Nanobody variants against a DUF7718 domain-containing protein from Halobacteria

Target sequence: MERFDSSDLGDYRGDTYLLVGFVEPDPHEYDEFDPAEDAVNYGWTLVQKAESPLDENVEIARMDTRHGQPHLDKEYLPRGTNEERKIFLEDGYSFERMRDYLLENWQKFADLHIHYNE

Starting nanobody, numbered sequentially along the chain: QVQLVESGGGLVQAGGSLRLSCAASGFTGKLLAVYWYRQAPGKEREWVAAINMFSGATRYADSVKGRFTISRDNAKNTVYLQMNSLKPEDTAVYYCNVFIEDGPGDFNFYWGQGTQVTVSA

Here is the predicted structure of the unmutated complex.
């Protein structure tokens, strides 16, 4: 999927966070891309920015429509955690609704990431 | 009902020390983390320190690193902020903020009422 939008959420407890939106098909092939009308798939990733430029940014939560159903991936959970990593959402869960949910809850996800990984 | 009681604030001369306490009670869920914030007059509330209640891992704002130490007593559900080498610019109301899993997938922040710290020259 191709990057469509992003928001710098700023600093929180010593780390910097981003919210990145992505869509299919490639929005650059359109004069005006409307996710509601034109997107086949879409989503948002909440990202903790790496402290070192040599390191990759870390996904802490992801919402997307890939694989047939809208879902939330709890990327803040370590592998092997005895807890469900994927929450399925209702069909038709919109691009804007996913963004709004992550904007409303991003600090909780950031603190969950810190809790489980430090 | 969640209750947070901050204590240990007061008046101290520059270079002195204070120890703040935050005692959490009245919850049945899991206490995940405790934070200290402070707010000076006319300024926005700022984060100071954090402790992971499971691992014990700590974080600090740059302005307090090396001077402040956050610690915990899990038996008492109490967190401490040891403040050493205090400066007039540390003058603020200090707030306890807690992160609790009240039920499966139900995560909430709670705030204390604050305790005043005043550092005189």
């Amino acid at each position: 999927m191709e990057r469509f939008d992003s928001s710098d959420l700023g600093d929180y407890r010593g780390d910097t966070y981003l919210l990145v939106g992505f869509v299919e098909p490639d929005p650059h092939e359109y004069d005006e891309f409307d996710p509601a009308e034109d997107a086949v798939n879409y989503g948002w990733t909440l990202v903790q920015k790496a402290e070192s430029p040599l390191d990759e940014n870390v996904e802490i939560a992801r919402m997307d429509t890939r694989h047939g159903q809208p879902h939330l991936d709890k990327e803040y959970l370590p592998r092997g955690t005895n807890e469900e990593r994927k929450i399925f959402l209702e069909d038709g869960y919109s691009f804007e609704r996913m963004r709004d949910y992550l904007l409303e809850n991003w600090q909780k996800f950031a603190d969950l990431h810190i809790h489980y990984n430090e | 009902q969640v209750q947070l009681v901050e204590s240990g604030g007061g008046l101290v001369q520059a270079g002195g020390s204070l120890r703040l306490s935050c005692a959490a009670s009245g919850f049945t869920g899991k206490l995940l983390a405790v934070y200290w914030y402070r707010q000076a007059p006319g300024k926005e509330r700022e984060w100071v320190a954090a402790i992971n209640m499971f691992s014990g891992a700590t974080r600090y704002a740059d302005s307090v690193k090396g001077r402040f130490t956050i610690s915990r007593d899990n038996a008492k559900n109490t967190v401490y902020l040891q403040m050493n080498s205090l400066k007039p610019e540390d003058t603020a109301v200090y707030y306890c903020n807690v992160f609790i899993e009240d039920g499966p997938g139900d995560f909430n922040f709670y705030w204390g009422q604050g305790t005043q710290v005043t550092v005189s020259a």

All structures and binding outcomes here are computed predictions, not measurements.

Trial 1. Problem: The binder's Asn52, in CDR2, rests against target His115 and hydrogen-bonds to its side chain and backbone. Is predicted binding impaired by Asn52Leu? Solution: Yes, severely, and the starting design remains the current lead. The variant has no reliable placement on the target, probably because leucine, though similar in size, cannot make the amide's hydrogen bonds.

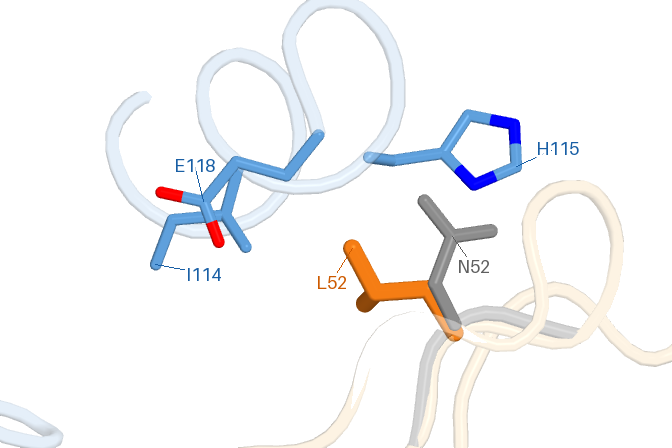
Asn52Leu laid onto the earlier design's pose, with the old side chain gray, the new one orange and target Ile114, His115 and Glu118 blue. Each close-up shows one of several predicted models, with close polar atoms joined by dashes; the discussion ignores those that don't recur across predictions.

Trial 2. Problem: The binder's Phe99, in CDR3, lies against Lys108, Asp111 and Leu112 on a target helix. What is your best estimate: does Phe99Leu strengthen, weaken or preserve binding? Solution: It weakens it greatly, by this estimate, and is dropped. The modelled complex becomes uncertain. With the rest of this loop unchanged, leucine may cover the helix less well than the ring.

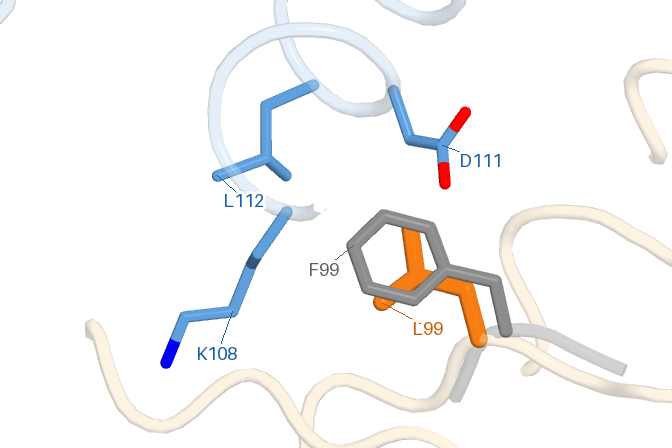
Phe99Leu with target Lys108, Asp111 and Leu112.

Trial 3. Problem: The binder's Tyr35, in CDR1, contacts target Arg13 and Asp111, hydrogen-bonding to the latter. Does Tyr35Glu weaken predicted binding? Solution: Yes, sharply, so tyrosine stays. No dependable binding arrangement emerges. Glutamate might suit Arg13, but losing the ring and bringing a negative charge near Asp111 probably outweigh any attraction.

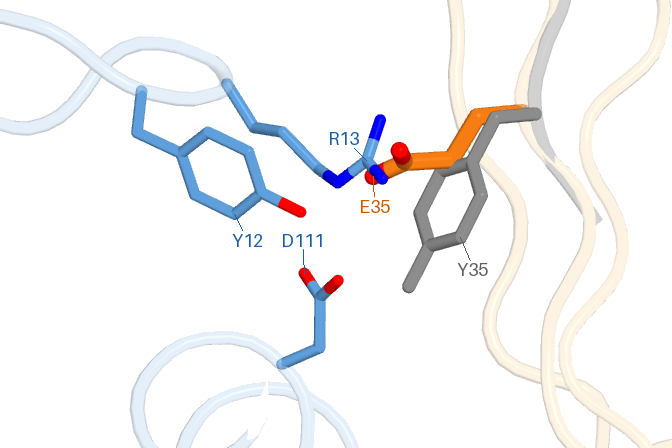
Tyr35Glu overlaid on the earlier pose, with target Tyr12, Arg13 and Asp111.

Trial 4. Problem: Tyr35Ser keeps a hydroxyl on the binder while removing the ring that meets target Arg13 and Asp111. Is modelled binding impaired? Solution: Yes, heavily, and the current lead stands. The variant cannot be placed with confidence. Serine is probably too short either to deliver its hydroxyl to Asp111 or to fill the space beside Arg13.

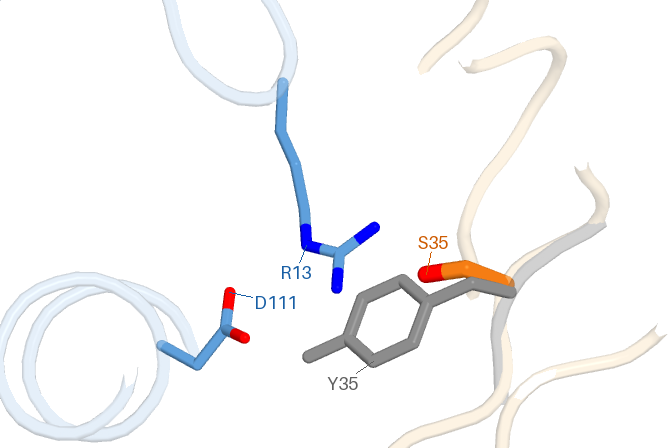
Tyr35Ser overlaid on the earlier pose, with target Arg13 and Asp111.

Trial 5. Problem: Tyr35Val and Asn52Met replace the binder side chains that hydrogen-bond to target Asp111 and His115, respectively. Would you estimate that the pair strengthens, weakens or preserves binding? Solution: It weakens it greatly, by this estimate, and neither edit is kept. No convincing complex is predicted. These nonpolar replacements probably sacrifice hydrogen bonds at both sites, though their shares of the loss cannot be separated.

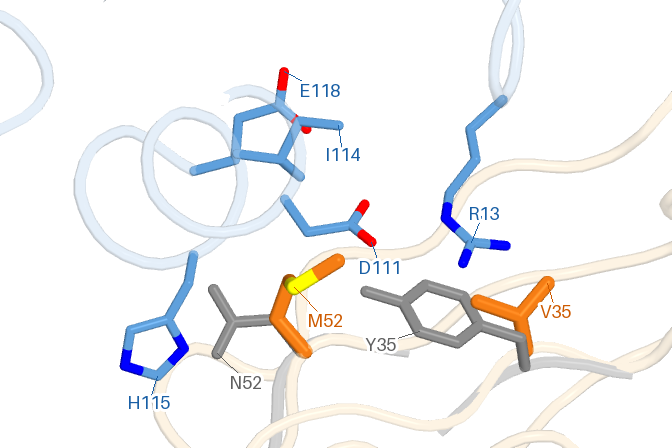
Tyr35Val and Asn52Met overlaid on the earlier pose, with target Arg13, Asp111, Ile114, His115 and Glu118.

Trial 6. Problem: The binder's Lys30, in CDR1, has no consistent target contact, while its Phe99 meets target Lys108, Asp111 and Leu112. Do Lys30Tyr and Phe99Leu together weaken predicted binding? Solution: Yes, they do, and both are set aside. The loss is milder than with Phe99Leu alone, so Tyr30 may compensate in part, but the binder's placement is too uncertain to show how.

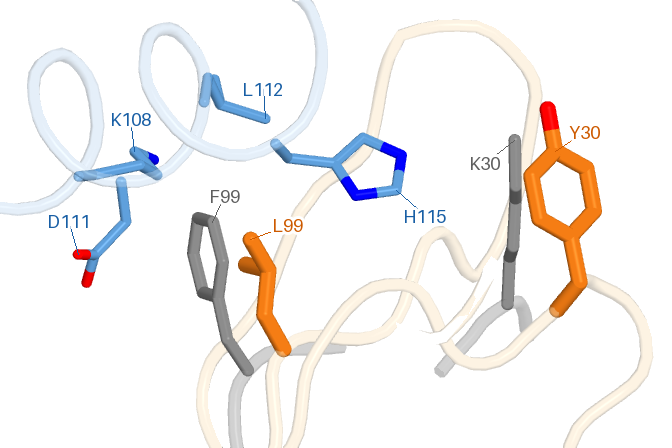
Lys30Tyr and Phe99Leu with target Lys108, Asp111, Leu112 and His115.

Trial 7. Problem: The binder's Phe54, in CDR2, only grazes target His115. Is predicted binding impaired by Phe54Gly? Solution: Not at all; it is enhanced, and this variant becomes the current lead. Gly54 also just brushes His115, so contacts do not explain the gain. Glycine may let the loop turn more comfortably while shedding a ring that contributes little.

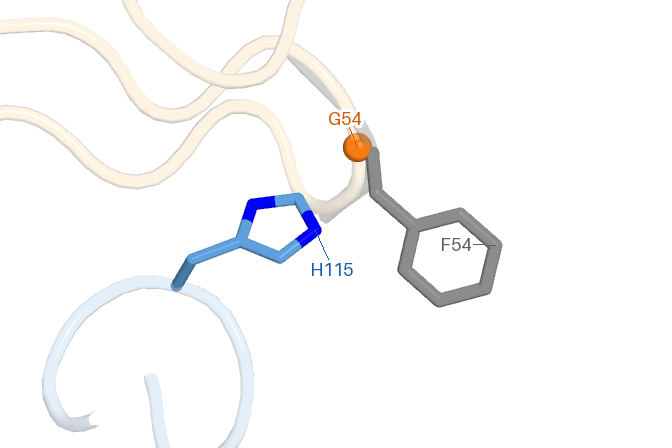
Phe54Gly with target His115.

Trial 8. Problem: The binder's Ser55, in CDR2, hydrogen-bonds to the backbone of target Glu118. Could you estimate whether Ser55Tyr strengthens, weakens or preserves binding? Solution: It is expected to weaken it substantially, so serine stays. The variant finds no trustworthy fit. Tyrosine carries its hydroxyl much farther out, which probably breaks the short link to the backbone and may crowd the site.

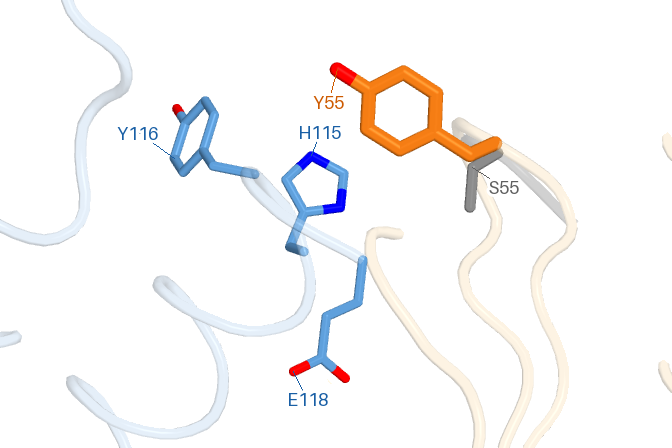
Ser55Tyr with target His115, Tyr116 and Glu118.

Trial 9. Problem: In the binder's CDR3, Phe99 contacts target Lys108, Asp111 and Leu112, while Phe107 leans on Leu112 and hydrogen-bonds through its own backbone to Lys108. Do Phe99His and Phe107His weaken predicted binding? Solution: Yes, by a wide margin, and the current lead holds. The complex is poorly defined. More polar rings may be a poor match for Leu112 and the hydrocarbon stem of Lys108, although neither edit can be blamed individually.

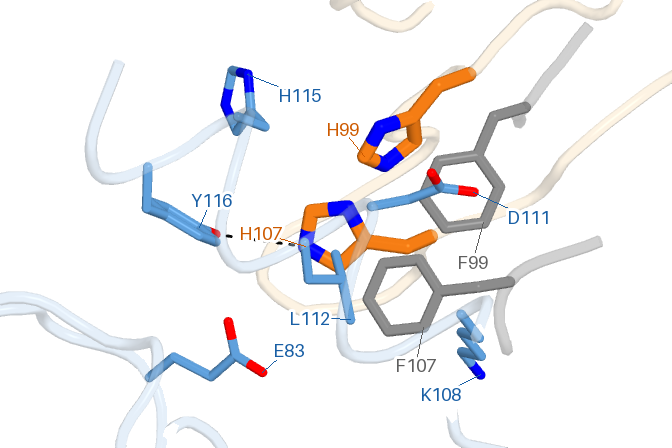
Phe99His and Phe107His with target Glu83, Lys108, Asp111, Leu112, His115 and Tyr116.

Trial 10. Problem: Phe99Leu and Phe107Ala exchange the same two binder rings, which together cover target Lys108, Asp111 and Leu112, for smaller nonpolar groups. Is computed binding impaired? Solution: No, it is enhanced, and both edits join Gly54 in the current lead. Leu99 rests on Asp111, and Ala107 lightly brushes Lys108 and Leu112. Elsewhere, the binder gains a hydrogen bond from its Gly105 backbone to target Tyr76, a salt bridge from Asp106 to target Lys108, and packing of Tyr35 against target Asp111. Since Phe99Leu alone fares badly in the starting design, its effect appears to depend on context, perhaps because a small residue at 107 lets CDR3 settle differently.

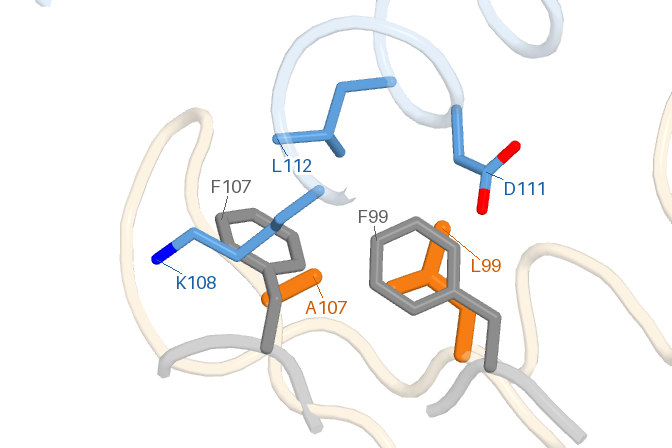
Phe99Leu and Phe107Ala with target Lys108, Asp111 and Leu112.

Trial 11. Problem: The binder's Phe109, in CDR3, sits against target Gln107, Lys108 and Asp111. By your best estimate, does Phe109Tyr strengthen, weaken or preserve binding? Solution: It strengthens it, by this estimate, and enters the current lead. Tyr109 still lies along Lys108 and now hydrogen-bonds to Asp111. The likely benefit is that the ring is retained while the added hydroxyl gives the carboxylate another polar partner.

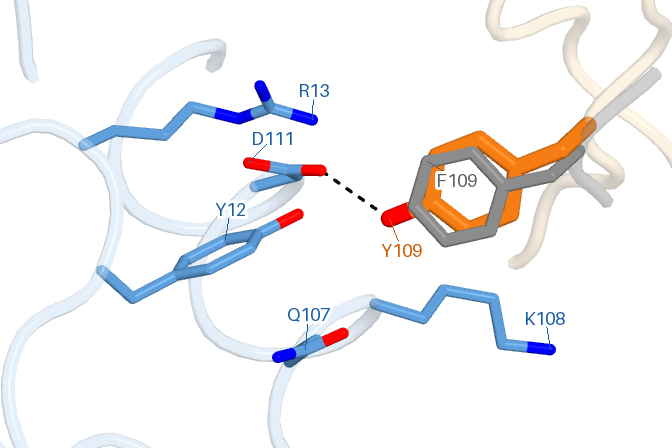
Phe109Tyr with target Tyr12, Arg13, Gln107, Lys108 and Asp111.

Trial 12. Problem: The binder's Arg59, in CDR2, forms salt bridges with target Asp15 and Glu118, hydrogen-bonds to the target's Arg13 backbone and lies against its Ile114. Does Arg59Ala weaken predicted binding? Solution: Yes, drastically, so arginine stays. Ala59 makes no lasting contact, binder Tyr35 loses its hold on target Asp111, and binder Ser55 loses its bond to Glu118. New contacts from binder Leu99 to target Leu112 and from binder Tyr109 to the target's Gln107 backbone do not compensate. The long, positive side chain probably anchors this side of the interface by joining two acidic residues.

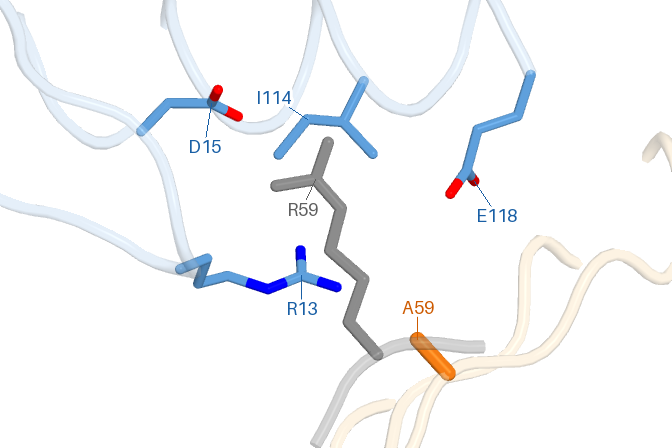
Arg59Ala with target Arg13, Asp15, Ile114 and Glu118.

Trial 13. Problem: In the current lead, the backbone of binder Ala107 hydrogen-bonds to target Lys108. Is predicted binding impaired by Ala107Leu? Solution: Yes, severely, and alanine is retained. Leu107 keeps that bond and adds packing against target Lys108 and Leu112, while binder Tyr37 gains packing against target Arg13. However, the three contacts gained in trial 10 by binder Tyr35, Gly105 and Asp106 disappear. Extra bulk seems to shift the loop, buying local packing at the cost of more useful interactions.

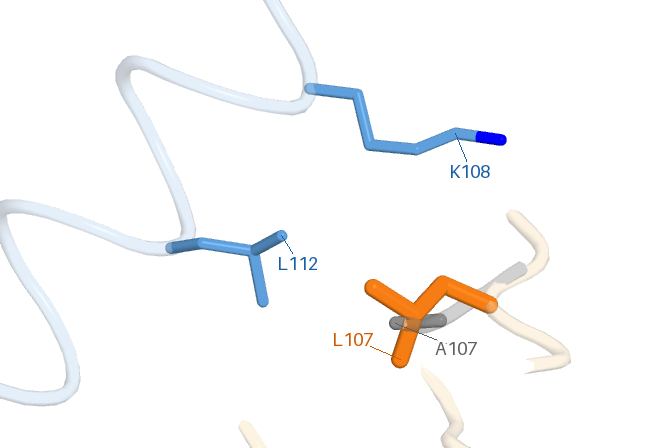
Ala107Leu with target Lys108 and Leu112.

Trial 14. Problem: The binder's Ala57, in CDR2, makes only glancing contact with target Glu118. Would you expect Ala57Thr to strengthen, weaken or preserve binding? Solution: It roughly preserves it, by this estimate, and the current lead keeps alanine. Thr57 adds a hydrogen bond to the Glu118 backbone, which may merely repay the cost of taking those polar groups away from water.

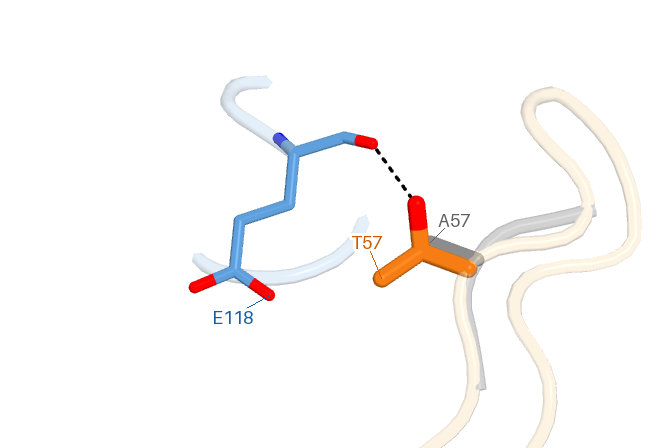
Ala57Thr with target Glu118.

Trial 15. Problem: The binder's Leu32, in CDR1, presses against target His115 and hydrogen-bonds to it through the binder backbone. Does Leu32Gly weaken modelled binding? Solution: Yes, greatly, so leucine stays. Gly32 scarcely reaches His115, and binder Asn52 loses its packing and hydrogen bond with that side chain. Binder Glu101 and Gly105 gain hydrogen bonds to target Tyr116, and binder Tyr37 settles against target Arg13, without making up the loss. Leucine probably helps hold the histidine where Asn52 can engage it.

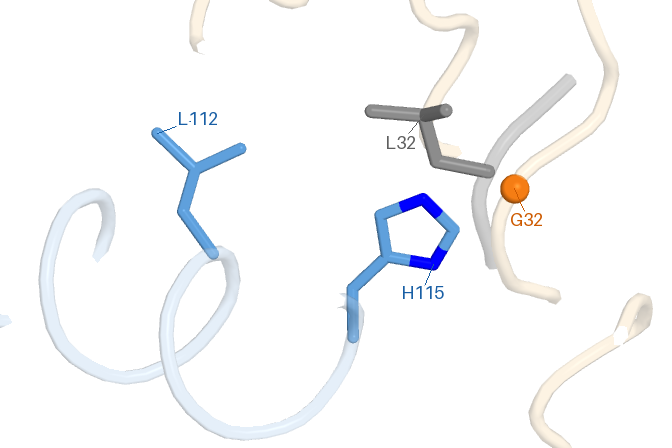
Leu32Gly with target Leu112 and His115.

Trial 16. Problem: In the current lead's CDR3, Leu99 only skims target Asp111 and Leu112, while Asp106 forms a salt bridge with target Lys108. Is predicted binding impaired by Leu99Val with Asp106Asn? Solution: Yes, heavily, and neither edit is carried forward. No reliable complex emerges. Asparagine removes the charge behind the salt bridge, and the shorter, branched valine may reshape the loop; either or both could be responsible.

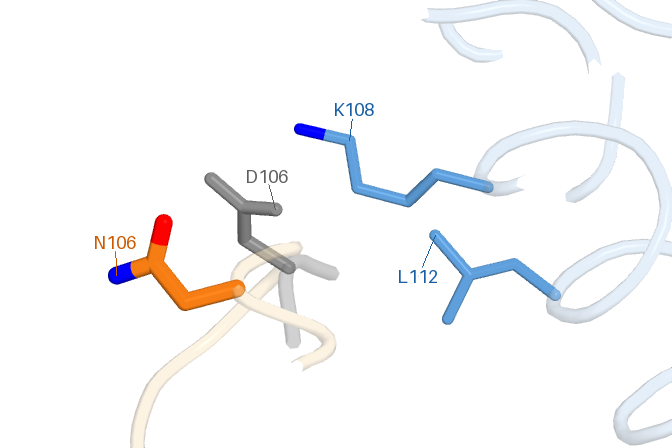
Asp106Asn with target Lys108 and Leu112.

The best design in the series comes from trial 11 and carries Phe54Gly, Phe99Leu, Phe107Ala and Phe109Tyr. It is predicted to bind far better than the start, with a confidently modelled interface.

Final sequence: QVQLVESGGGLVQAGGSLRLSCAASGFTGKLLAVYWYRQAPGKEREWVAAINMGSGATRYADSVKGRFTISRDNAKNTVYLQMNSLKPEDTAVYYCNVLIEDGPGDANYYWGQGTQVTVSA

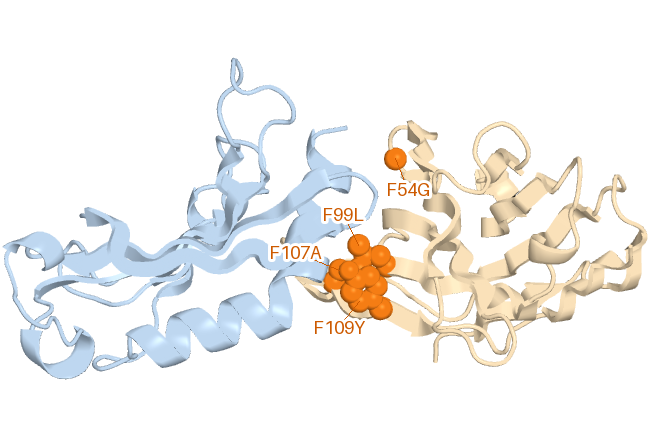
The whole final complex, with the target pale blue, the binder pale orange and the side chains that differ from the start as orange spheres.

The predictions favor a binder that grips the target helix from Lys108 to His115, along with nearby Arg13, Asp15 and Glu118. Binder Leu32 and Asn52 hold target His115 with nonpolar bulk and a hydrogen-bonding amide. Tyrosines at binder positions 35 and 109 supply rings for packing and hydroxyls for target Asp111, while framework Tyr37 and Trp47 meet target Arg13. The binder's long, positive Arg59 pairs with target Asp15 and Glu118, supported by a small hydroxyl side chain at binder position 55.

Elsewhere on the binder, the predictions favor less bulk: glycine at 54, and alanine at 107 together with leucine at 99, an arrangement in which Gly105 reaches target Tyr76 and the acidic Asp106 reaches target Lys108. They disfavor trimming binder positions 32, 35 or 59, a nonpolar residue at 52, a large ring at 55, histidines at both 99 and 107, and leucine at 107. An added contact appears worthwhile only when the surrounding hydrogen bonds and salt bridges survive it.